Student: The target is a bacterial type II toxin-antitoxin system HicA family toxin, with this sequence: MPPKVRELISQLEKAGFANRGGKGSHRNFVHPNVVKPITVPGKPGDDAKQYIVRAVLRAIEESKNERQ

The starting antibody Fv is: VH: QVQLVQSGAEVKKPGSSVKVSCKASGYTFTDYWMHWVRQAPGQGLEWIGVIDPENGKAAYNQKFKGRATITADKSTSTAYMELSSLRSEDTAVYYCARQPILGDPDRSLFDVWGQGTLVTVSS VL: QIQLTQSPSSLSASVGDRVTITCSASSSIDNMYWYQQKPGKAPKAWIYKTSNLASGVPSRFSGSGSGTDYTLTISSLQPEDFATYYCQQFYKTPLTFGGGTKVEIK

Structure prediction before any mutation:
Amino acid sequence: MPPKVRELISQLEKAGFANRGGKGSHRNFVHPNVVKPITVPGKPGDDAKQYIVRAVLRAIEESKNERQ
Amino acid sequence: QVQLVQSGAEVKKPGSSVKVSCKASGYTFTDYWMHWVRQAPGQGLEWIGVIDPENGKAAYNQKFKGRATITADKSTSTAYMELSSLRSEDTAVYYCARQPILGDPDRSLFDVWGQGTLVTVSS
Amino acid sequence: QIQLTQSPSSLSASVGDRVTITCSASSSIDNMYWYQQKPGKAPKAWIYKTSNLASGVPSRFSGSGSGTDYTLTISSLQPEDFATYYCQQFYKTPLTFGGGTKVEIK
């Protein structure tokens, strides 16, 4: 069962990412240890596509490995 | 008109500190991250670190962690980089450069640079 | 950290020449970024995401590459193109730059 977009947003926020919003349906999440914003498309209730799930998990791992 | 204006050149003794300012204008200061990059004479570019001006959180190249402090003042749209325990090897031009963080993340490059601040460290 | 090796470090060329600059990464990355710098001036954004020209960059410039190997090409060199060009990876911290390629008039 794929996670919902809101679950990915919650995981990012718990990992210390800041939501900067964006144009349209894009939500840009930023963390100083992660070189580029992570864009999470879709509405909070949508099922997240697997490539987004993997990108979010990778970004969270990157945020931990370069701790400030 | 988008502009980053840096403070003037500095001459410092070894062991002292320098604080370089970078005043932004013509755009929403908190929509962009601010990076600091230096260039020693006749050499290439070296990344120092970055700050998110919205929340004040910074990250550093480990080479400079412990000596570099990057801050931002939203009320004046100004970023600062302070480098302590200066050595002759720190002689360089120091640049601020902004990174877009809204919209397409693939445009995450340094799109606007300050004019540079020469810091000379000599005994 | 990811080291970027630019080649050549300098070159002399004539107006109208085709110029190719290479940038090799020590490990595979997603894209390459390029800056132009003239003496006494700050770098300018030139190419982003490997092949996209920054605003105002003439179409004689192009970028290509993947993995570890990337290029910047000037199809017909013009007088205003004499500068130093830097590659940059925006894949992993610390952000790193190539050593630069100085393009000089022959």
């Amino acid at each position: 069962m794929p996670p919902k977009v809101r679950e990915l947003i919650s995981q990012l926020e718990k990992a210390g990412f800041a939501n900067r919003g964006g144009k349209g349906s894009h939500r840009n999440f930023v963390h100083p240890n992660v070189v580029k914003p992570i864009t999470v498309p879709g509405k909070p209730g949508d099922d997240a596509k697997q490539y987004i799930v993997r990108a979010v998990l990778r970004a969270i791992e990157e945020s931990k490995n370069e701790r400030q | 008109q988008v502009q980053l204006v840096q403070s003037g050149a500095e001459v410092k003794k070894p062991g002292s500190s320098v604080k370089v300012s970078c005043k932004a204008s013509g755009y929403t200061f908190t929509d962009y991250w601010m990076h600091w990059v230096r260039q020693a004479p006749g050499q290439g570019l070296e990344w120092i670190g970055v700050i998110d001006p919205e929340n004040g959180k910074a990250a550093y190249n480990q080479k400079f962690k412990g000596r570099a402090t990057i801050t931002a003042d939203k009320s004046t749209s100004t970023a600062y980089m302070e480098l302590s325990s200066l050595r002759s090897e720190d002689t360089a031009v120091y640049y601020c450069a902004r990174q877009p963080i809204l919209g397409d993340p693939d445009r995450s490059l340094f799109d606007v640079w300050g004019q540079g601040t020469l810091v000379t460290v000599s005994s | 950290q990811i080291q970027l090796t630019q080649s050549p470090s300098s070159l002399s060329a004539s107006v109208g020449d085709r110029v190719t600059i290479t940038c090799s990464a020590s490990s595979s990355i997603d894209n390459m970024y390029w800056y132009q710098q003239k003496p006494g001036k700050a770098p300018k954004a030139w190419i982003y995401k490997t092949s996209n020209l920054a605003s105002g960059v003439p179409s004689r410039f192009s970028g290509s590459g993947s993995g570890t190997d990337y290029t910047l090409t000037i199809s017909s060199l013009q007088p205003e193109d004499f500068a130093t060009y830097y590659c940059q990876q925006f894949y992993k911290t610390p952000l790193t730059f190539g050593g630069g390629t100085k393009v000089e008039i022959k």

Tutor: All the structures and binding outcomes here are computed predictions, and none has been measured.

Student: Numbering each chain sequentially, what does VH Q99->V do in the first round?

Tutor: Predicted binding is much stronger, and this design becomes the reference, the one to beat. In CDR-H3, glutamine hydrogen bonds to the backbone of target V35, whereas valine has no lasting contact. Elsewhere, VH T30 gains a backbone hydrogen bond to target R20, VH V50 meets target P32, and VH K57 meets target G16. Meanwhile VH P105, VL F90 and VL L95 lose their packing against target P37, K36 and V35, respectively. The benefit probably comes from the antibody settling differently on the target.

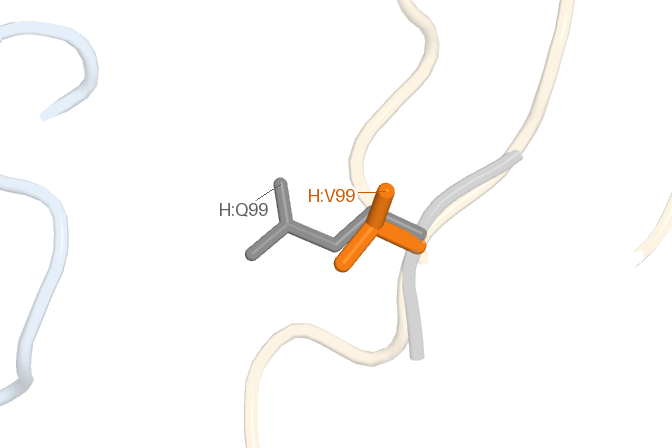
VH Q99->V is shown with the old binder laid onto the new pose, the old side chain gray and the new orange; target residues, blue in close-ups, are too distant to appear here. Throughout, dashed lines are the polar contacts of just the one model drawn; only those that persist from model to model count as bonds in the text.

Student: What about arginine at the same position, VH V99->R?

Tutor: It ranks about the same, so the reference keeps valine. The longer arginine just reaches target V35, and VH K57 picks up contact with target H31, but these additions bring no clear advantage in this design.

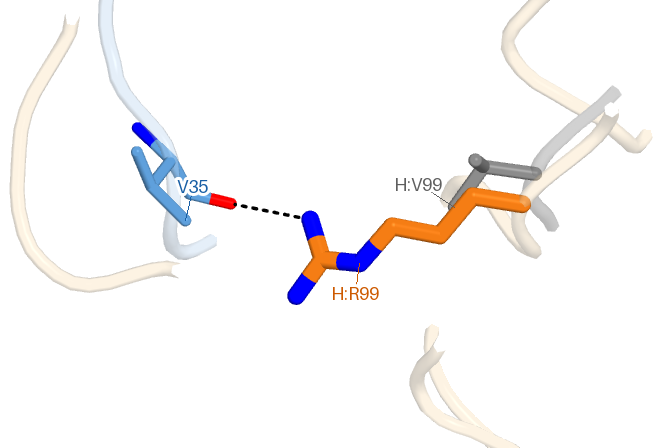
VH V99->R is shown with target V35.

Student: How does the charge reversal VH E54->K fare?

Tutor: Predicted affinity is higher, and the lysine joins the reference. Both side chains lie against target R20 from CDR-H2, but lysine puts a positive charge near that positive arginine. This would ordinarily be unfavorable, so the contacts do not explain the gain.

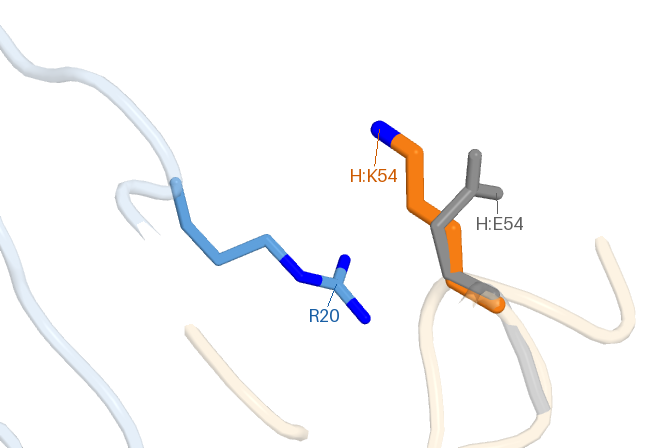
VH E54->K is shown beside target R20.

Student: What happens with VH L102->W?

Tutor: It is expected to hurt badly, and leucine stays. In the reference, this CDR-H3 leucine fits against target R20, N28 and P37. Tryptophan lies against target G21 and G22 instead. Its large, rigid ring may not fit where leucine sits, and the glycines appear to be a poor replacement for that surface.

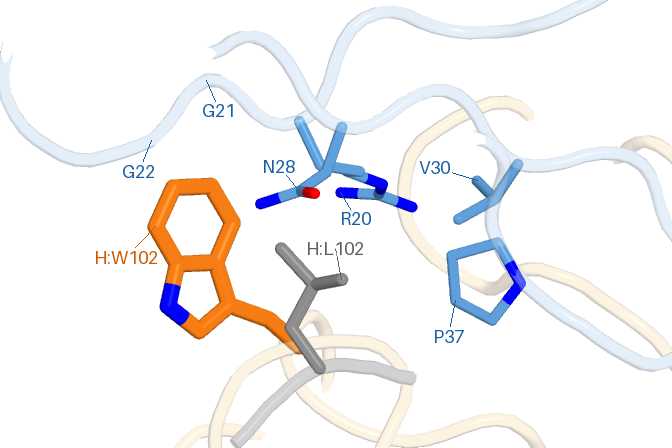
VH L102->W is shown among target R20, G21, G22, N28, V30 and P37.

Student: And a small, charged residue there, VH L102->D?

Tutor: That also ranks far lower and is dropped. Aspartate loses leucine's packing and only grazes target P37, with no salt bridge to target R20 to compensate. Taken with tryptophan, this suggests the site needs a nonpolar side chain of about leucine's size and shape.

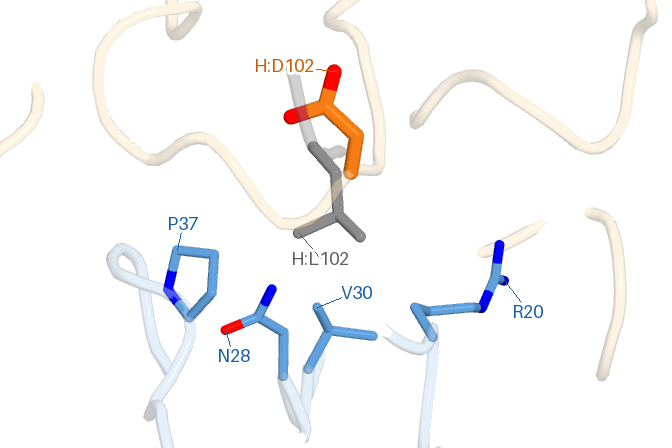
VH L102->D is shown with target R20, N28, V30 and P37.

Student: Back in CDR-H2, what does VH V50->D do?

Tutor: Predicted binding is much weaker, so valine remains. Valine rests against target P32, while the aspartate variant cannot be placed reliably on the target, leaving its contacts unknown. A plausible cause is the cost of burying a charge against proline's nonpolar ring.

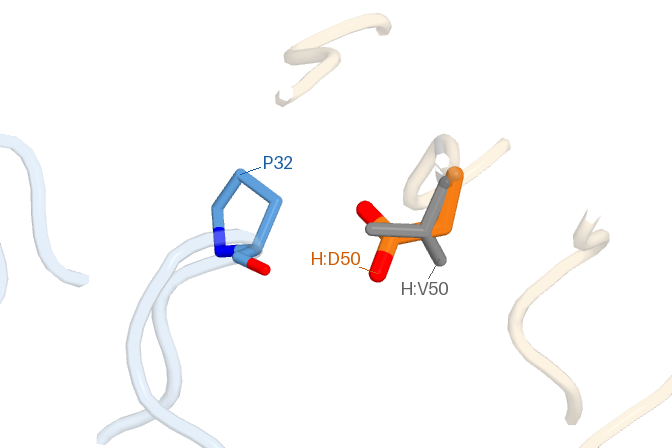
VH V50->D is shown with target P32, the variant laid onto the earlier design's pose.

Student: How does VL D30->Q compare with the reference?

Tutor: Predicted affinity is essentially unchanged, and the mutation is not kept. The CDR-L1 aspartate forms a salt bridge with target K36, which glutamine only brushes. That bridge seems to contribute little overall, perhaps because water satisfies the charges almost as well as they satisfy each other.

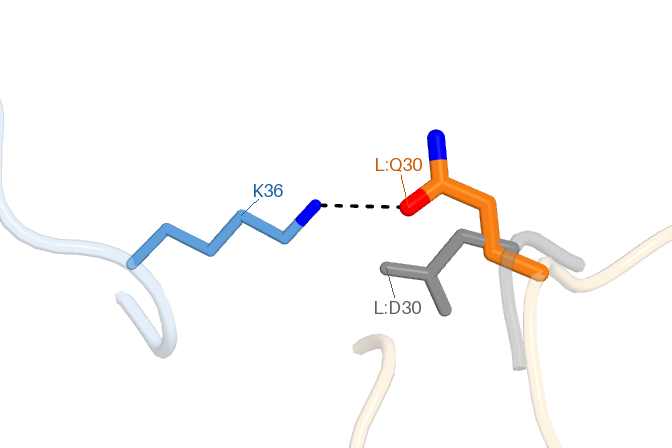
VL D30->Q is shown beside target K36.

Student: What comes of replacing another aspartate, with VH D52->S?

Tutor: The design ranks far lower, so aspartate is retained. From CDR-H2 it forms a salt bridge with target R20, and with the short, neutral serine no dependable binding arrangement emerges. This charge pair may anchor an arginine that several other VH residues also touch. Set beside the previous round, it shows how widely salt bridges can differ in predicted value.

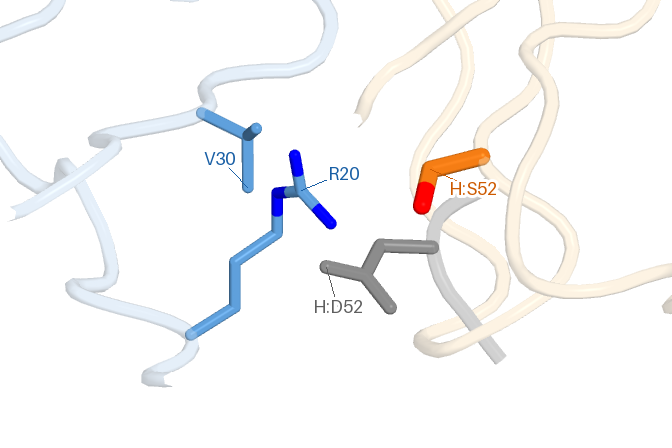
VH D52->S is shown with target R20 and V30.

Student: Does VH I101->M change anything?

Tutor: Predicted binding holds about level, and isoleucine stays. Either residue at this CDR-H3 position sits against target R20 and V30, although the methionine design loses the backbone hydrogen bond from VH T30 to target R20. The site appears to accept either a branched or a flexible hydrophobic side chain of similar size.

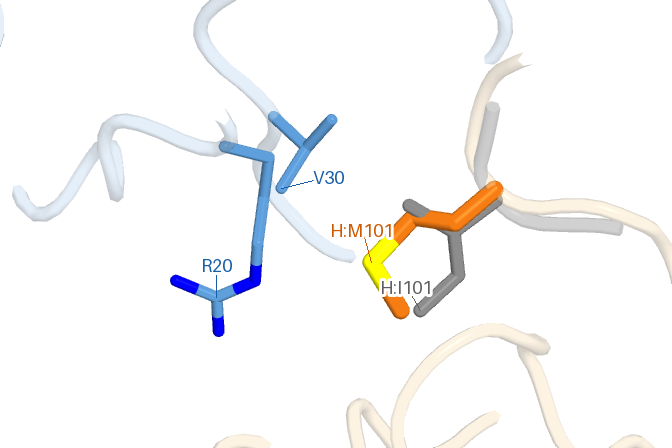
VH I101->M is shown with target R20 and V30.

Student: What is the result of VH V50->A?

Tutor: Predicted affinity is lower, so the reference is unchanged. Alanine is still nonpolar, but it scarcely reaches target P32, where valine makes solid contact. With the larger loss for aspartate, this points to a need for both nonpolar character and enough bulk to meet the proline.

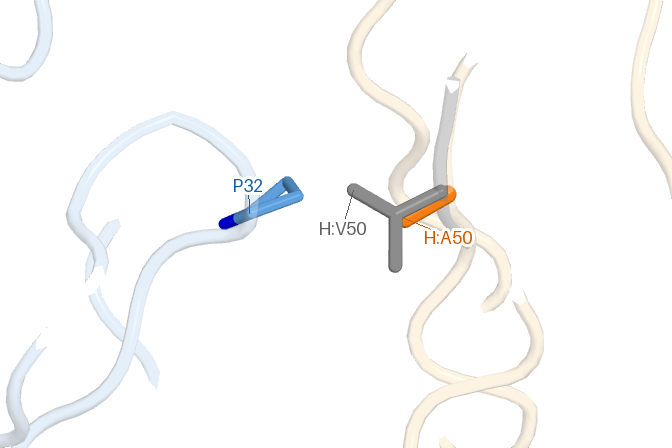
VH V50->A is shown beside target P32.

Student: Moving to CDR-L3, how does VL L95->T do?

Tutor: It ranks far below the reference and is discarded. Leucine makes only glancing contact with target V35, and threonine keeps no consistent contact with the target. So small a difference hardly explains so large a drop. Leucine might support the neighboring loops or the junction of VH and VL, but that is conjecture.

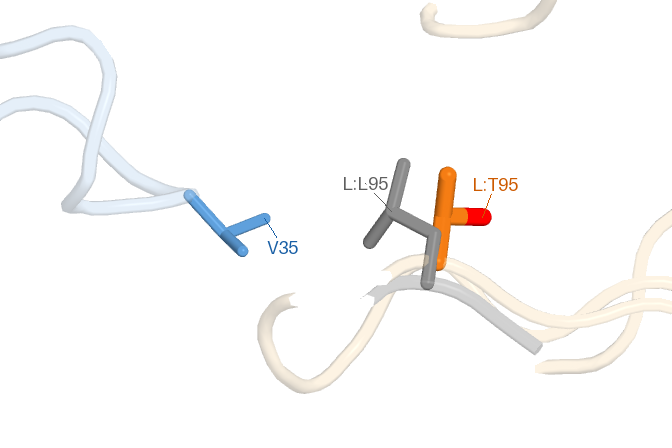
VL L95->T is shown with target V35.

Student: And VH D31->Q, in CDR-H1?

Tutor: This mutation is expected to hurt a great deal, so aspartate stays. Its light touch on target R20 disappears with glutamine, and VL T93 loses a hydrogen bond to the backbone of target N33. Removing a negative charge near the arginine may matter, and the change over in VL hints at a wider shift, but the two effects cannot be separated.

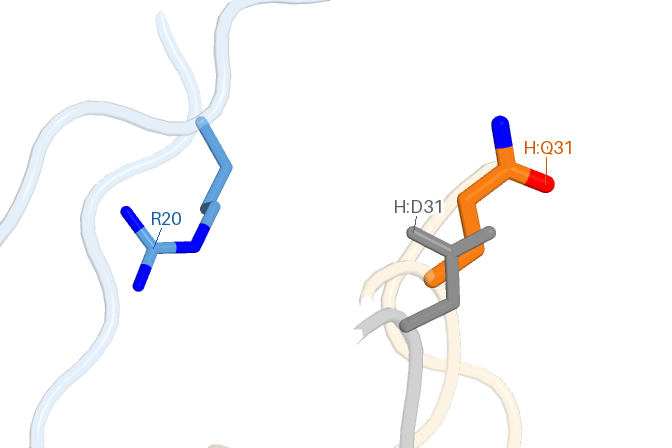
VH D31->Q is shown with target R20.

Student: What does VL K92->W give?

Tutor: Weaker predicted binding, and it is not carried forward. The CDR-L3 lysine skims target V35, whereas tryptophan leans against target E62. An acidic side chain may be an unrewarding partner for a large aromatic ring, though the contacts alone do not settle why the design slips.

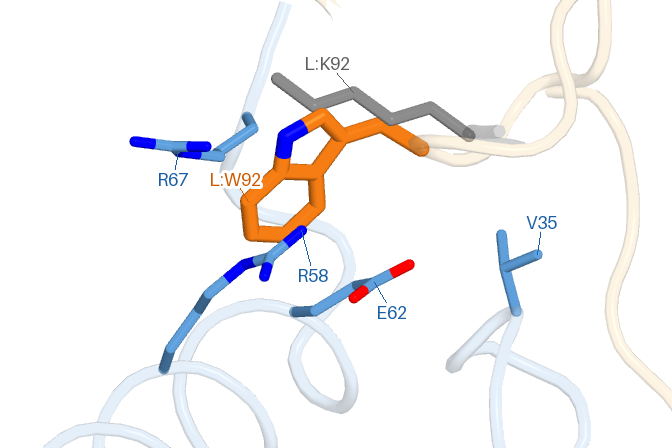
VL K92->W is shown among target V35, R58, E62 and R67.

Student: How about VH K57->I?

Tutor: It ranks lower, and the reference keeps lysine. That long CDR-H2 side chain lies along target G16, H31 and P32. Isoleucine retains only the proline contact, and a new contact between VH Q62 and target Q68 does not make up the difference. Lysine's reach and flexibility probably let it cover a surface that the shorter, branched residue cannot.

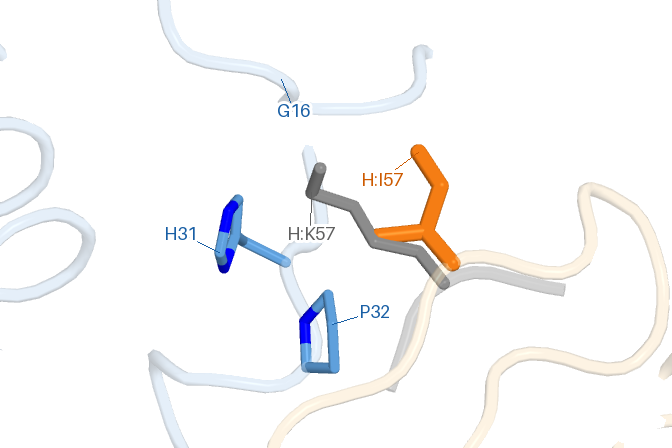
VH K57->I is shown with target G16, H31 and P32.

Student: Where does VL Y91->D land?

Tutor: Its predicted affinity is lower, so tyrosine is kept. This CDR-L3 tyrosine has only marginal contact with target V35, and aspartate is similarly marginal against target V35 and E62. Bringing two acidic groups together could be unfavorable, as could removing the ring from the loop, but such faint contacts leave the cause uncertain.

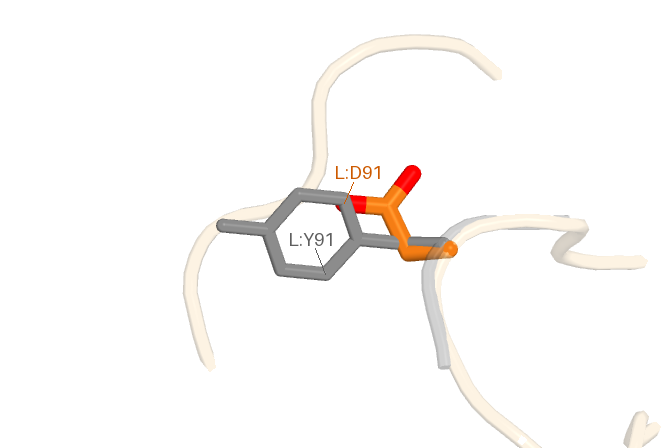
VL Y91->D is shown with no target residue near enough to be drawn.

Student: What does VH V99->R do on the current reference?

Tutor: This time it is expected to help, and arginine enters the reference. As before, valine has no persistent target contact and arginine just brushes target V35. The only sequence difference from the earlier attempt is VH E54->K, so the effect may depend on that background, or it may reflect variation between predictions. The slight contact does not account for it.

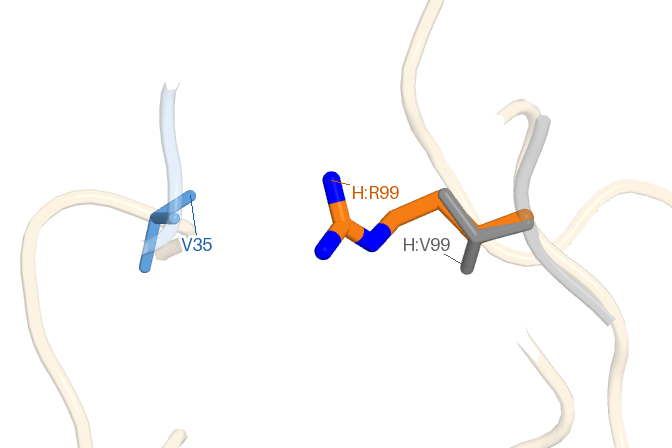
VH V99->R is shown beside target V35.

Student: And what happens with VL K92->L?

Tutor: It ranks about level with the reference, which keeps lysine. Leucine trades the faint contact with target V35 for packing against target E62, as tryptophan does. Neither improves the prediction, which suggests that a hydrophobic contact with this glutamate offers little.

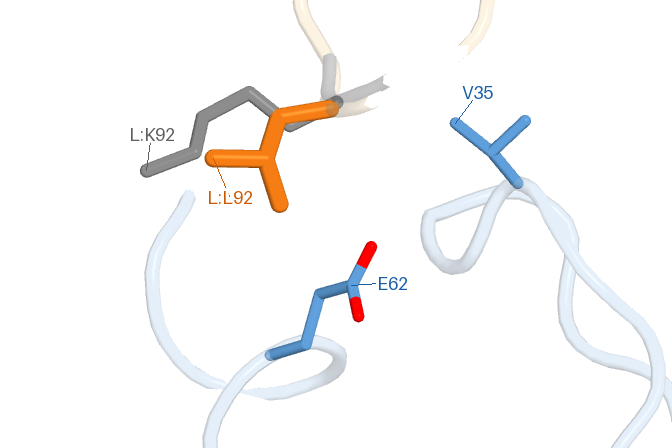
VL K92->L is shown with target V35 and E62.

Student: Which design is best overall?

Tutor: The one carrying VH E54->K and VH Q99->R, the latter reached by way of valine. Its predicted binding is much stronger than the starting design's, and its interface is modelled with confidence. Its sequence is: VH: QVQLVQSGAEVKKPGSSVKVSCKASGYTFTDYWMHWVRQAPGQGLEWIGVIDPKNGKAAYNQKFKGRATITADKSTSTAYMELSSLRSEDTAVYYCARRPILGDPDRSLFDVWGQGTLVTVSS VL: QIQLTQSPSSLSASVGDRVTITCSASSSIDNMYWYQQKPGKAPKAWIYKTSNLASGVPSRFSGSGSGTDYTLTISSLQPEDFATYYCQQFYKTPLTFGGGTKVEIK

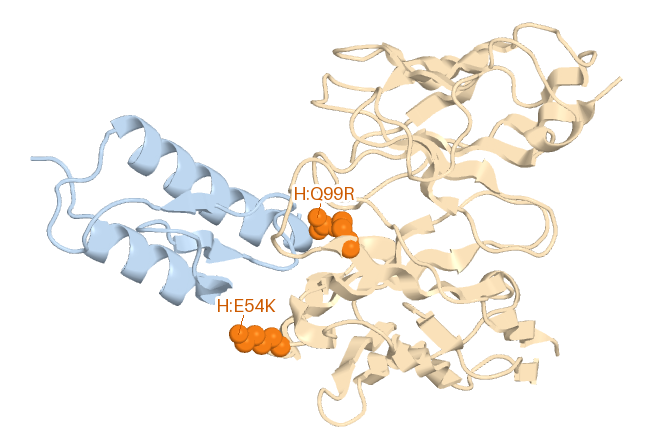
The whole final complex is shown with the target pale blue, the binder pale orange and the side chains that differ from the start as orange spheres.

Student: So what does this target want from a binder?

Tutor: The predictions favor a hold built mainly by VH around target R20 and the target stretch from V30 to N33. At the arginine, they favor an acidic partner at VH D52, with medium-sized hydrophobic residues alongside: leucine at VH 102, which also meets target N28 and P37, and isoleucine or methionine at VH 101. Nearby, aspartate is preferred to glutamine at VH 31, yet lysine is preferred to glutamate at VH 54, so charge matching alone is an unreliable guide.

Around target P32, they favor a nonpolar residue with valine's bulk at VH 50 and the long lysine at VH 57. VH W33 and A59 also cover this patch, and VL T93 hydrogen bonds to the backbone of target N33, though no mutation tests those positions. At VH 99, valine or arginine is favored over glutamine despite little direct contact, while the salt bridge from VL D30 to target K36 appears dispensable.

The changes to avoid are removing the acid at VH 52, putting aspartate at VH 50 or 102, shrinking VH V50, and placing tryptophan at VH 102 or VL 92. The predictions also favor keeping VL L95 and Y91, even though both hardly touch the target.